# Mutating a minibinder against a Pirellulaceae oxidoreductase

The target is an oxidoreductase from Pirellulaceae.

Target sequence: MNSLQLRSATRERNRCSYWDYYVDDRRLADVLDVGDFIPPIGWLGSVTELHFLSMLLRAADGDLSGNRAPLFVCAECADYGCGVLSCNIDRTYEGIVWRDFGMQTDYDDELIVDDRYRDRIYTFDPTEYYRTFSGHYDLAKSGG

Starting binder: QVSLSELGIYSRVKLSPDEWRQVEPVRIEAAEELAERVREAEPGEPPDPALAVVTINGRTIDVVAIAIGNKIYFIVNEIPDPDDRRAQ

Predicted complex (target, then binder):
Amino acid sequence: MNSLQLRSATRERNRCSYWDYYVDDRRLADVLDVGDFIPPIGWLGSVTELHFLSMLLRAADGDLSGNRAPLFVCAECADYGCGVLSCNIDRTYEGIVWRDFGMQTDYDDELIVDDRYRDRIYTFDPTEYYRTFSGHYDLAKSGG
Amino acid sequence: QVSLSELGIYSRVKLSPDEWRQVEPVRIEAAEELAERVREAEPGEPPDPALAVVTINGRTIDVVAIAIGNKIYFIVNEIPDPDDRRAQ
């Protein structure tokens, strides 16, 4: 069972403050080597952020080809046309699973899978998973 | 379905009307458990989600009740049978 946490971070290039995924106490962006892409949490305004959180919570279908959820988006604009690291988010008997990581855009169905994340699977306790993202929705909403 | 989303119920799994009727008591139990957790939570602290599982016609369904702000949301999933090699 993997652990999941969101930690405050700042992107130095544009001084953007955001919330970053930590899996087993390691920065997921470093583990997957996603470059300058960041999670869509803490910097996009409440309406847009709620939409992304809804996909992460499985309260909405993924809006990328293959019913996939965006995990890391372009740090300048969050436009999927600039690229997005996405995955499948599944409910299994073991828990909530992140699997099948890949880079894609919203203008075609191509999915680019790097050897670094080809077989990565993370399995989270469901109660911890829902608490993690729903708690941050409360904070984002109250902060405006 | 629009009426489900107005009730705060979100499901990526497709259930028949009869299956939804069977889920409803379990959803209510999860809501009651969440209400208890709200009473036990410190002011300003979001309560832990409440999770309930039910089996309907050999399908295992979980229902999660979560508090987001002053609203309660329900997320419904199917959990594939780990012994069924034809499931996913």

All structures here, and the direction of every change in binding, come from computation and have not been checked by experiment.

## Binder loops and the end of strand 3

The first mutant, I79L, is predicted to weaken binding. In the starting binder, loop residue I79 rests against target R91, T92 and Y93, whereas leucine reaches only R91. The two side chains are equal in size but branch at different carbons, and in this loop the leucine shape seems to fit less well. The starting binder remains the working design.

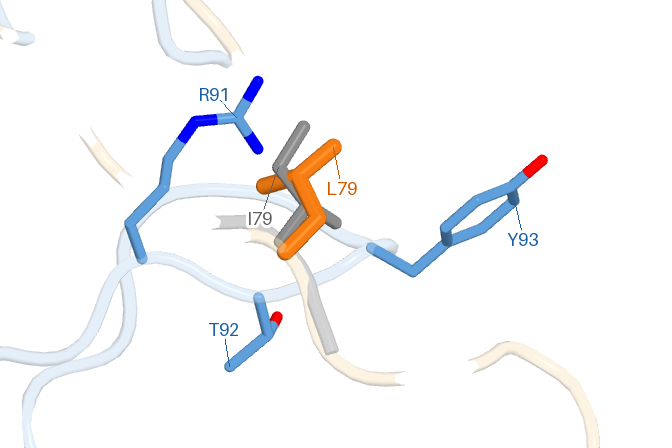
Binder mutation I79L beside target R91, T92 and Y93, with the old side chain gray, the new one orange and target residues blue. Here and below, any dashes link polar atoms that lie close in one sampled model; the discussion ignores those that don't recur across predictions.

Y10M is predicted to be neutral. Methionine lies against target A59 just as the loop tyrosine does, so this small nonpolar contact apparently needs no ring. Elsewhere, binder S11 gains a backbone hydrogen bond to A59, and binder L51 and I66 meet target Y130, while binder G69 loses its hydrogen bond to target D138. The working design keeps Y10.

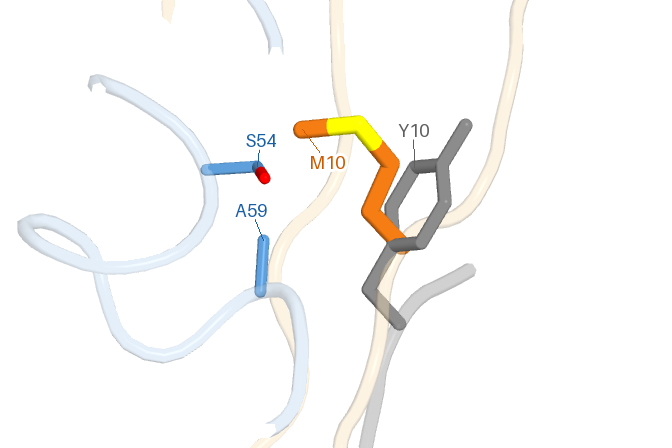
Binder mutation Y10M with target S54 and A59.

With E78D, predicted binding is weaker. This residue in binder strand 3 only grazes target R91, whether it is glutamate or aspartate, and binder L51 and I66 even add contacts with target T127 and S134. The contacts do not explain the result. Aspartate is generally less at home in a strand, which could contribute. E78 stays.

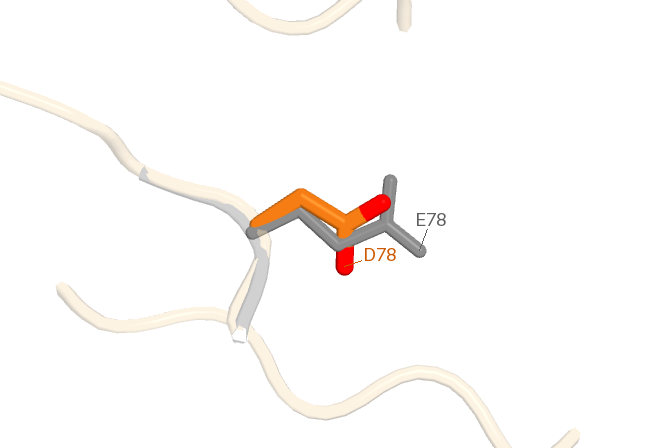
Binder mutation E78D, with no target residue near enough to be drawn.

Lengthening an acidic loop residue with D48E leaves predicted binding about the same. Both side chains form a salt bridge with target R131. Glutamate also leans on target T127 and R131, and binder I66 picks up target S134, but these additions bring no clear benefit. The charge pair seems to tolerate either length, and D48 is retained.

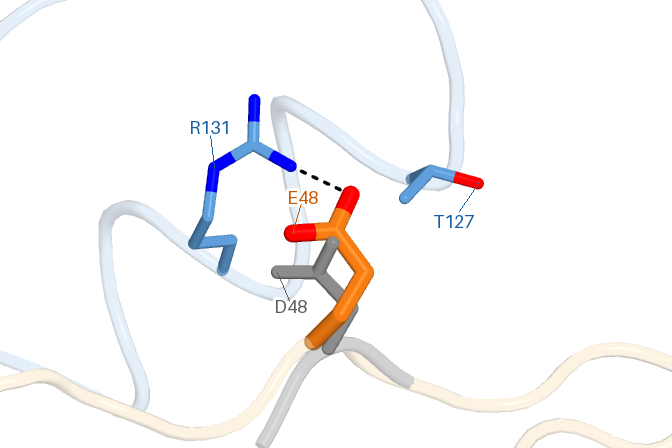
Binder mutation D48E with target T127 and R131.

## Contacts around target R91 and A59

D62W is predicted to weaken binding greatly. In the working design, D62 projects from binder strand 2 and forms a salt bridge with target R91. The mutant cannot be placed on the target with confidence, so its contacts are unknown. Tryptophan removes the negative charge and adds a large ring system, and either could be responsible. The mutation is dropped.

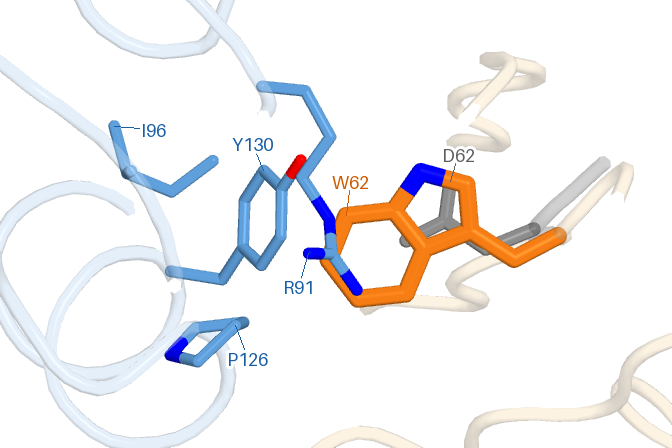
Binder mutation D62W, laid onto the earlier pose, with target R91, I96, P126 and Y130.

I79E is predicted to be strongly deleterious, and it too yields no reliable binding arrangement. Isoleucine offers a nonpolar surface to target R91, T92 and Y93. Although an acid near an arginine might look attractive, glutamate probably gives up that packing and puts a charge where it is poorly accommodated. The working design keeps I79.

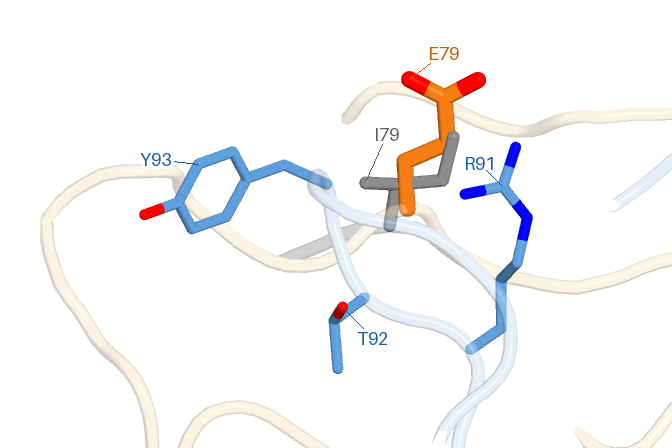
Binder mutation I79E, laid onto the earlier pose, with target R91, T92 and Y93.

Y10F makes no appreciable difference to predicted binding. Phenylalanine preserves the contact with target A59, and binder L51 gains one with target T127. The tyrosine hydroxyl therefore looks dispensable. Together with Y10M, this suggests that several sizeable nonpolar side chains can cover A59 equally well. Y10 stays.

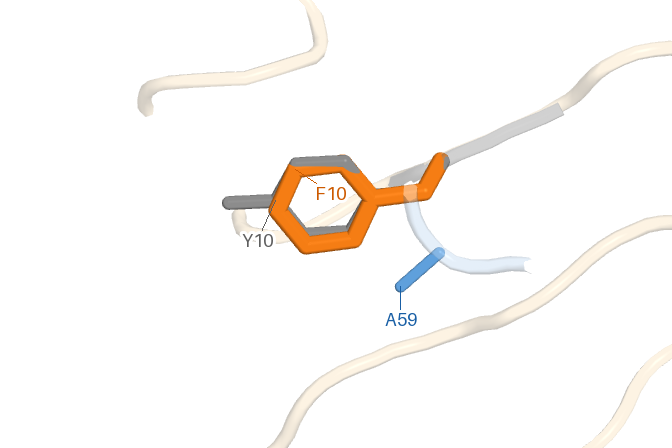
Binder mutation Y10F with target A59.

P80L is predicted to strengthen binding. The loop proline sits against target T92, whereas L80 makes backbone-to-backbone hydrogen bonds with target R91 and Y93. Proline has no amide hydrogen to donate, and its ring restricts the main chain, so replacing it plausibly lets the loop pair with the end of the target strand. The benefit may owe more to losing proline than to gaining leucine.

Binder T60 also now packs against and hydrogen bonds to target Y93, and binder D48 touches target T127. The P80L mutant becomes the working design.

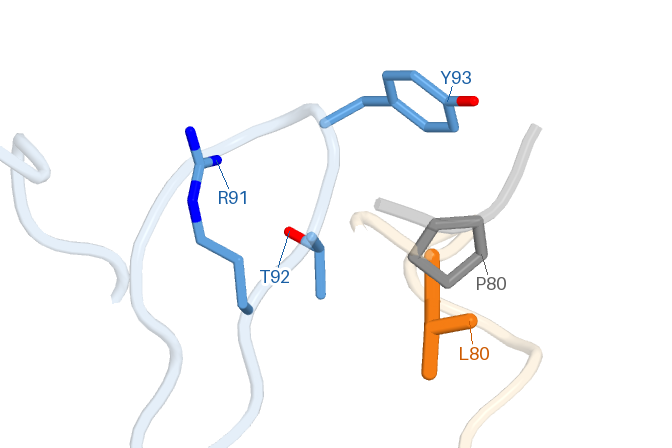
Binder mutation P80L with target R91, T92 and Y93.

For L51R, predicted binding is much weaker. L51, in binder strand 1, makes only glancing contact with target R91, P126 and T127, yet the arginine mutant has no dependable pose. A long, positive side chain may crowd this space or be repelled by R91. A residue that contributes little contact can still have little freedom to change. L51 is kept.

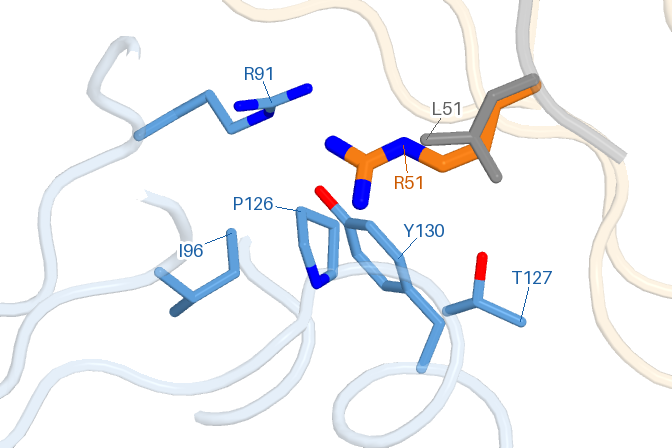
Binder mutation L51R, laid onto the earlier pose, with target R91, I96, P126, T127 and Y130.

I79L, now made alongside L80, is predicted to be beneficial. This time leucine keeps contact with target R91, T92 and Y93, the same residues that isoleucine touches, so the list of partners does not itself explain the gain.

The only sequence difference from the first I79L mutant is at binder position 80. With proline gone and the backbone hydrogen bonded to the target, the loop may present position 79 at an angle that suits leucine. The same mutation can thus have opposite predicted effects depending on its neighbor. The working design now carries both I79L and P80L.

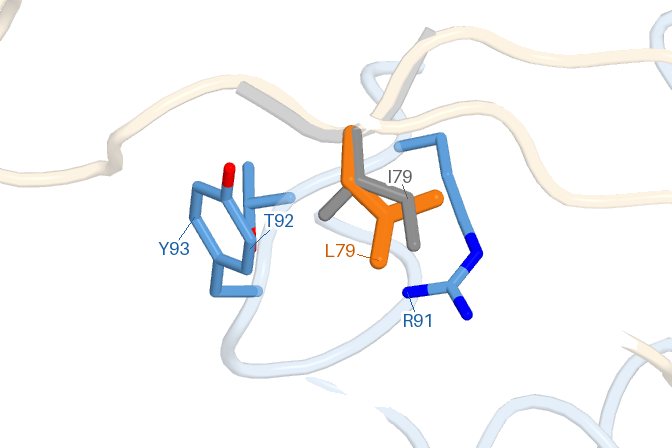
Binder mutation I79L, in the L80 background, with target R91, T92 and Y93.

## Polar contacts at target D61, R58 and R91

R12Q is predicted to weaken binding. Binder R12 reaches from a loop across target R58, A60 and D61, forming a salt bridge with D61 and a hydrogen bond to the backbone of target N67. Glutamine still lies against R58 and hydrogen bonds to the backbones of R58 and A60, but it loses D61 and N67. Binder D48 and I66 also lose their packing on target T127 and Y130.

Removing the positive charge next to R58 evidently fails to make up for these losses, which suggests that arginine's reach and its pairing with D61 matter more. R12 remains.

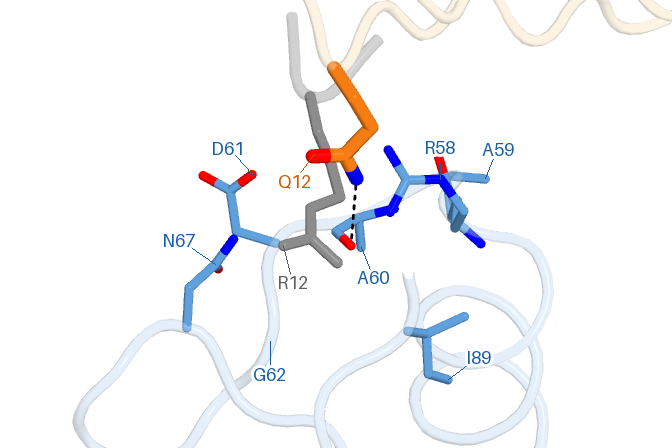
Binder mutation R12Q with the target loop from R58 to G62, along with target N67 and I89.

The predicted effect of D62E is neutral. Glutamate preserves the salt bridge with target R91, packs against R91 and target Y130, and adds a hydrogen bond to Y130. Around that tyrosine, binder L51 gains contact while binder I66 and I75 lose it, so the changes may cancel. Set beside D62W, this points to a preference for an acid of either length. The working design keeps D62.

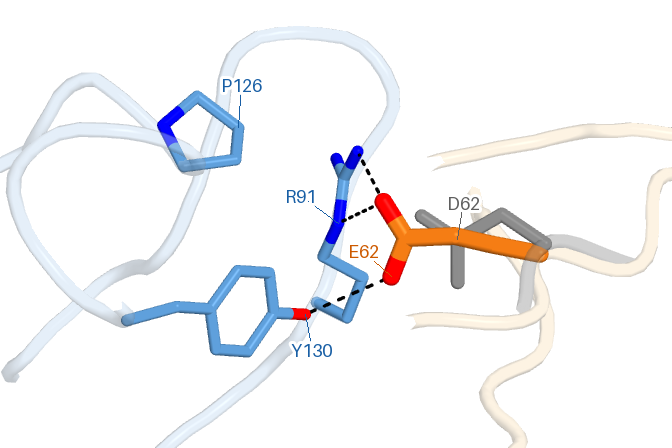
Binder mutation D62E with target R91, P126 and Y130.

N77L is predicted to weaken binding severely. From binder strand 3, N77 hydrogen bonds to target R58 and Y130 while resting on target R91. Leucine is similar in size but cannot make those bonds, and it retains only the R91 contact. The binder shifts on the target, and its R12 loses contacts with target A60, D61 and N67. New contacts, such as binder Y73 with target L50, do not compensate. The mutation is discarded.

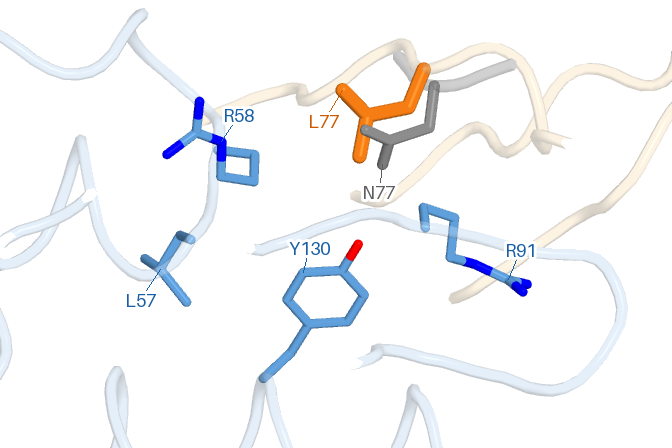
Binder mutation N77L with target L57, R58, R91 and Y130.

Predicted binding is also far weaker with N77F. The ring packs against target R58 and R91, but the hydrogen bonds to R58 and Y130 are again missing. Binder R12 loses target A60 and N67, and binder I66 loses target S134, although binder Q88 gains a backbone hydrogen bond to R58. Since both nonpolar replacements fare badly, the asparagine's polar amide is probably what this site needs. N77 is retained.

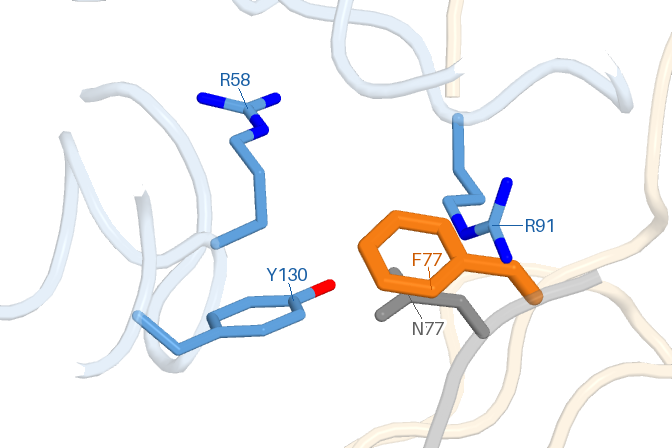
Binder mutation N77F with target R58, R91 and Y130.

## Binder strand 3 and helix 3

I75Y is predicted to be highly deleterious. I75, in binder strand 3, fits against a nonpolar patch formed by target L57, A59 and Y130. Tyrosine keeps L57 and Y130 and reaches target S134 with a hydrogen bond, but it leaves A59. Other contacts rearrange: binder P49 trades target Y130 for T127, and binder I68 trades target Y137 for S134. The ring is probably too bulky for the patch, disturbing more than its new hydrogen bond can repay. I75 stays.

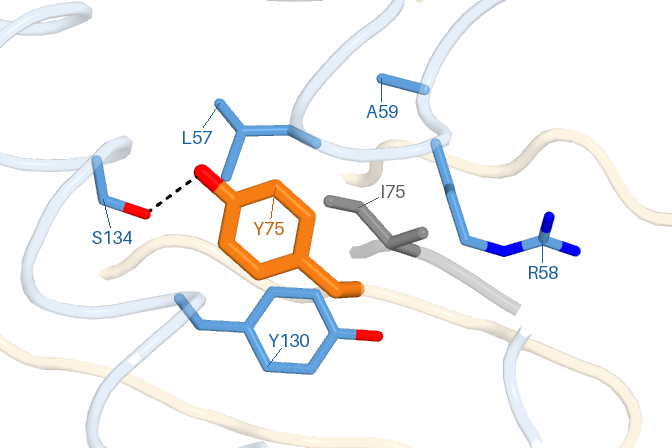
Binder mutation I75Y with target L57, R58, A59, Y130 and S134.

The charge reversal R86E leaves predicted binding essentially unchanged. R86, in binder helix 3, has no consistent contact with the target. Glutamate forms a salt bridge with target R58 but also comes close to the negative charge of target D90, so attraction and repulsion may offset each other. Binder I66 and P82 also lose contact with target Y130 and T92. The working design keeps R86.

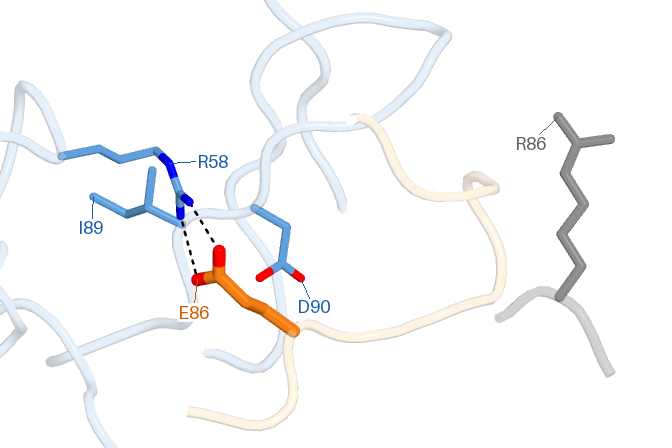
Binder mutation R86E, with the old binder laid onto the new pose, beside target R58, I89 and D90.

## What the target wants from a binder

The best design carries I79L and P80L. Its predicted binding is much stronger than that of the starting binder, and its interface is modelled with confidence.

Final binder: QVSLSELGIYSRVKLSPDEWRQVEPVRIEAAEELAERVREAEPGEPPDPALAVVTINGRTIDVVAIAIGNKIYFIVNELLDPDDRRAQ

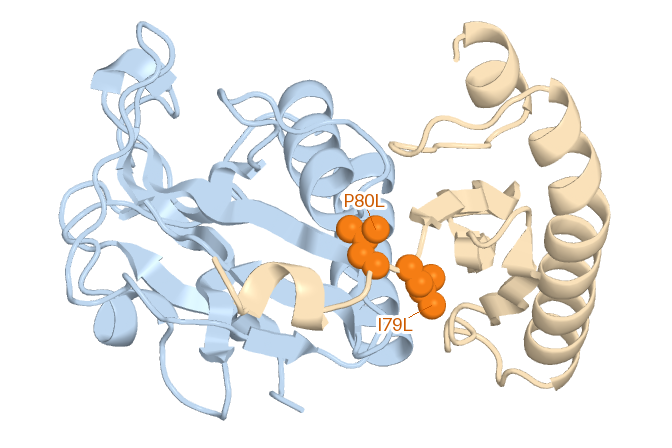
The whole final complex, with the target pale blue, the binder pale orange and the side chains that differ from the start as orange spheres.

The predictions favor a binder loop that pairs its backbone with target R91 and Y93. Leucine serves better than proline at binder position 80, and position 79 needs a nonpolar side chain, with leucine preferred only once L80 is present.

They also favor specific polar partners: asparagine at binder position 77 for target R58 and Y130, an acid at 62 for target R91, and arginine at 12 for target D61 and the N67 backbone. Binder position 75 suits a compact hydrophobic residue against target L57, A59 and Y130. Binder P49, V64, I66 and I68 extend the packing along the target helix bearing Y130 and Y137, and binder R85 pairs with target D90 and D100, though none of these was mutated.

There is more freedom at binder position 10, which accepts tyrosine, phenylalanine or methionine, at 48, which accepts either acid, and at 86, which accepts either charge. The predictions argue against nonpolar replacements for N77, bulky aromatics at 62 or 75, arginine at 51, glutamate at 79, aspartate at 78 and glutamine at 12.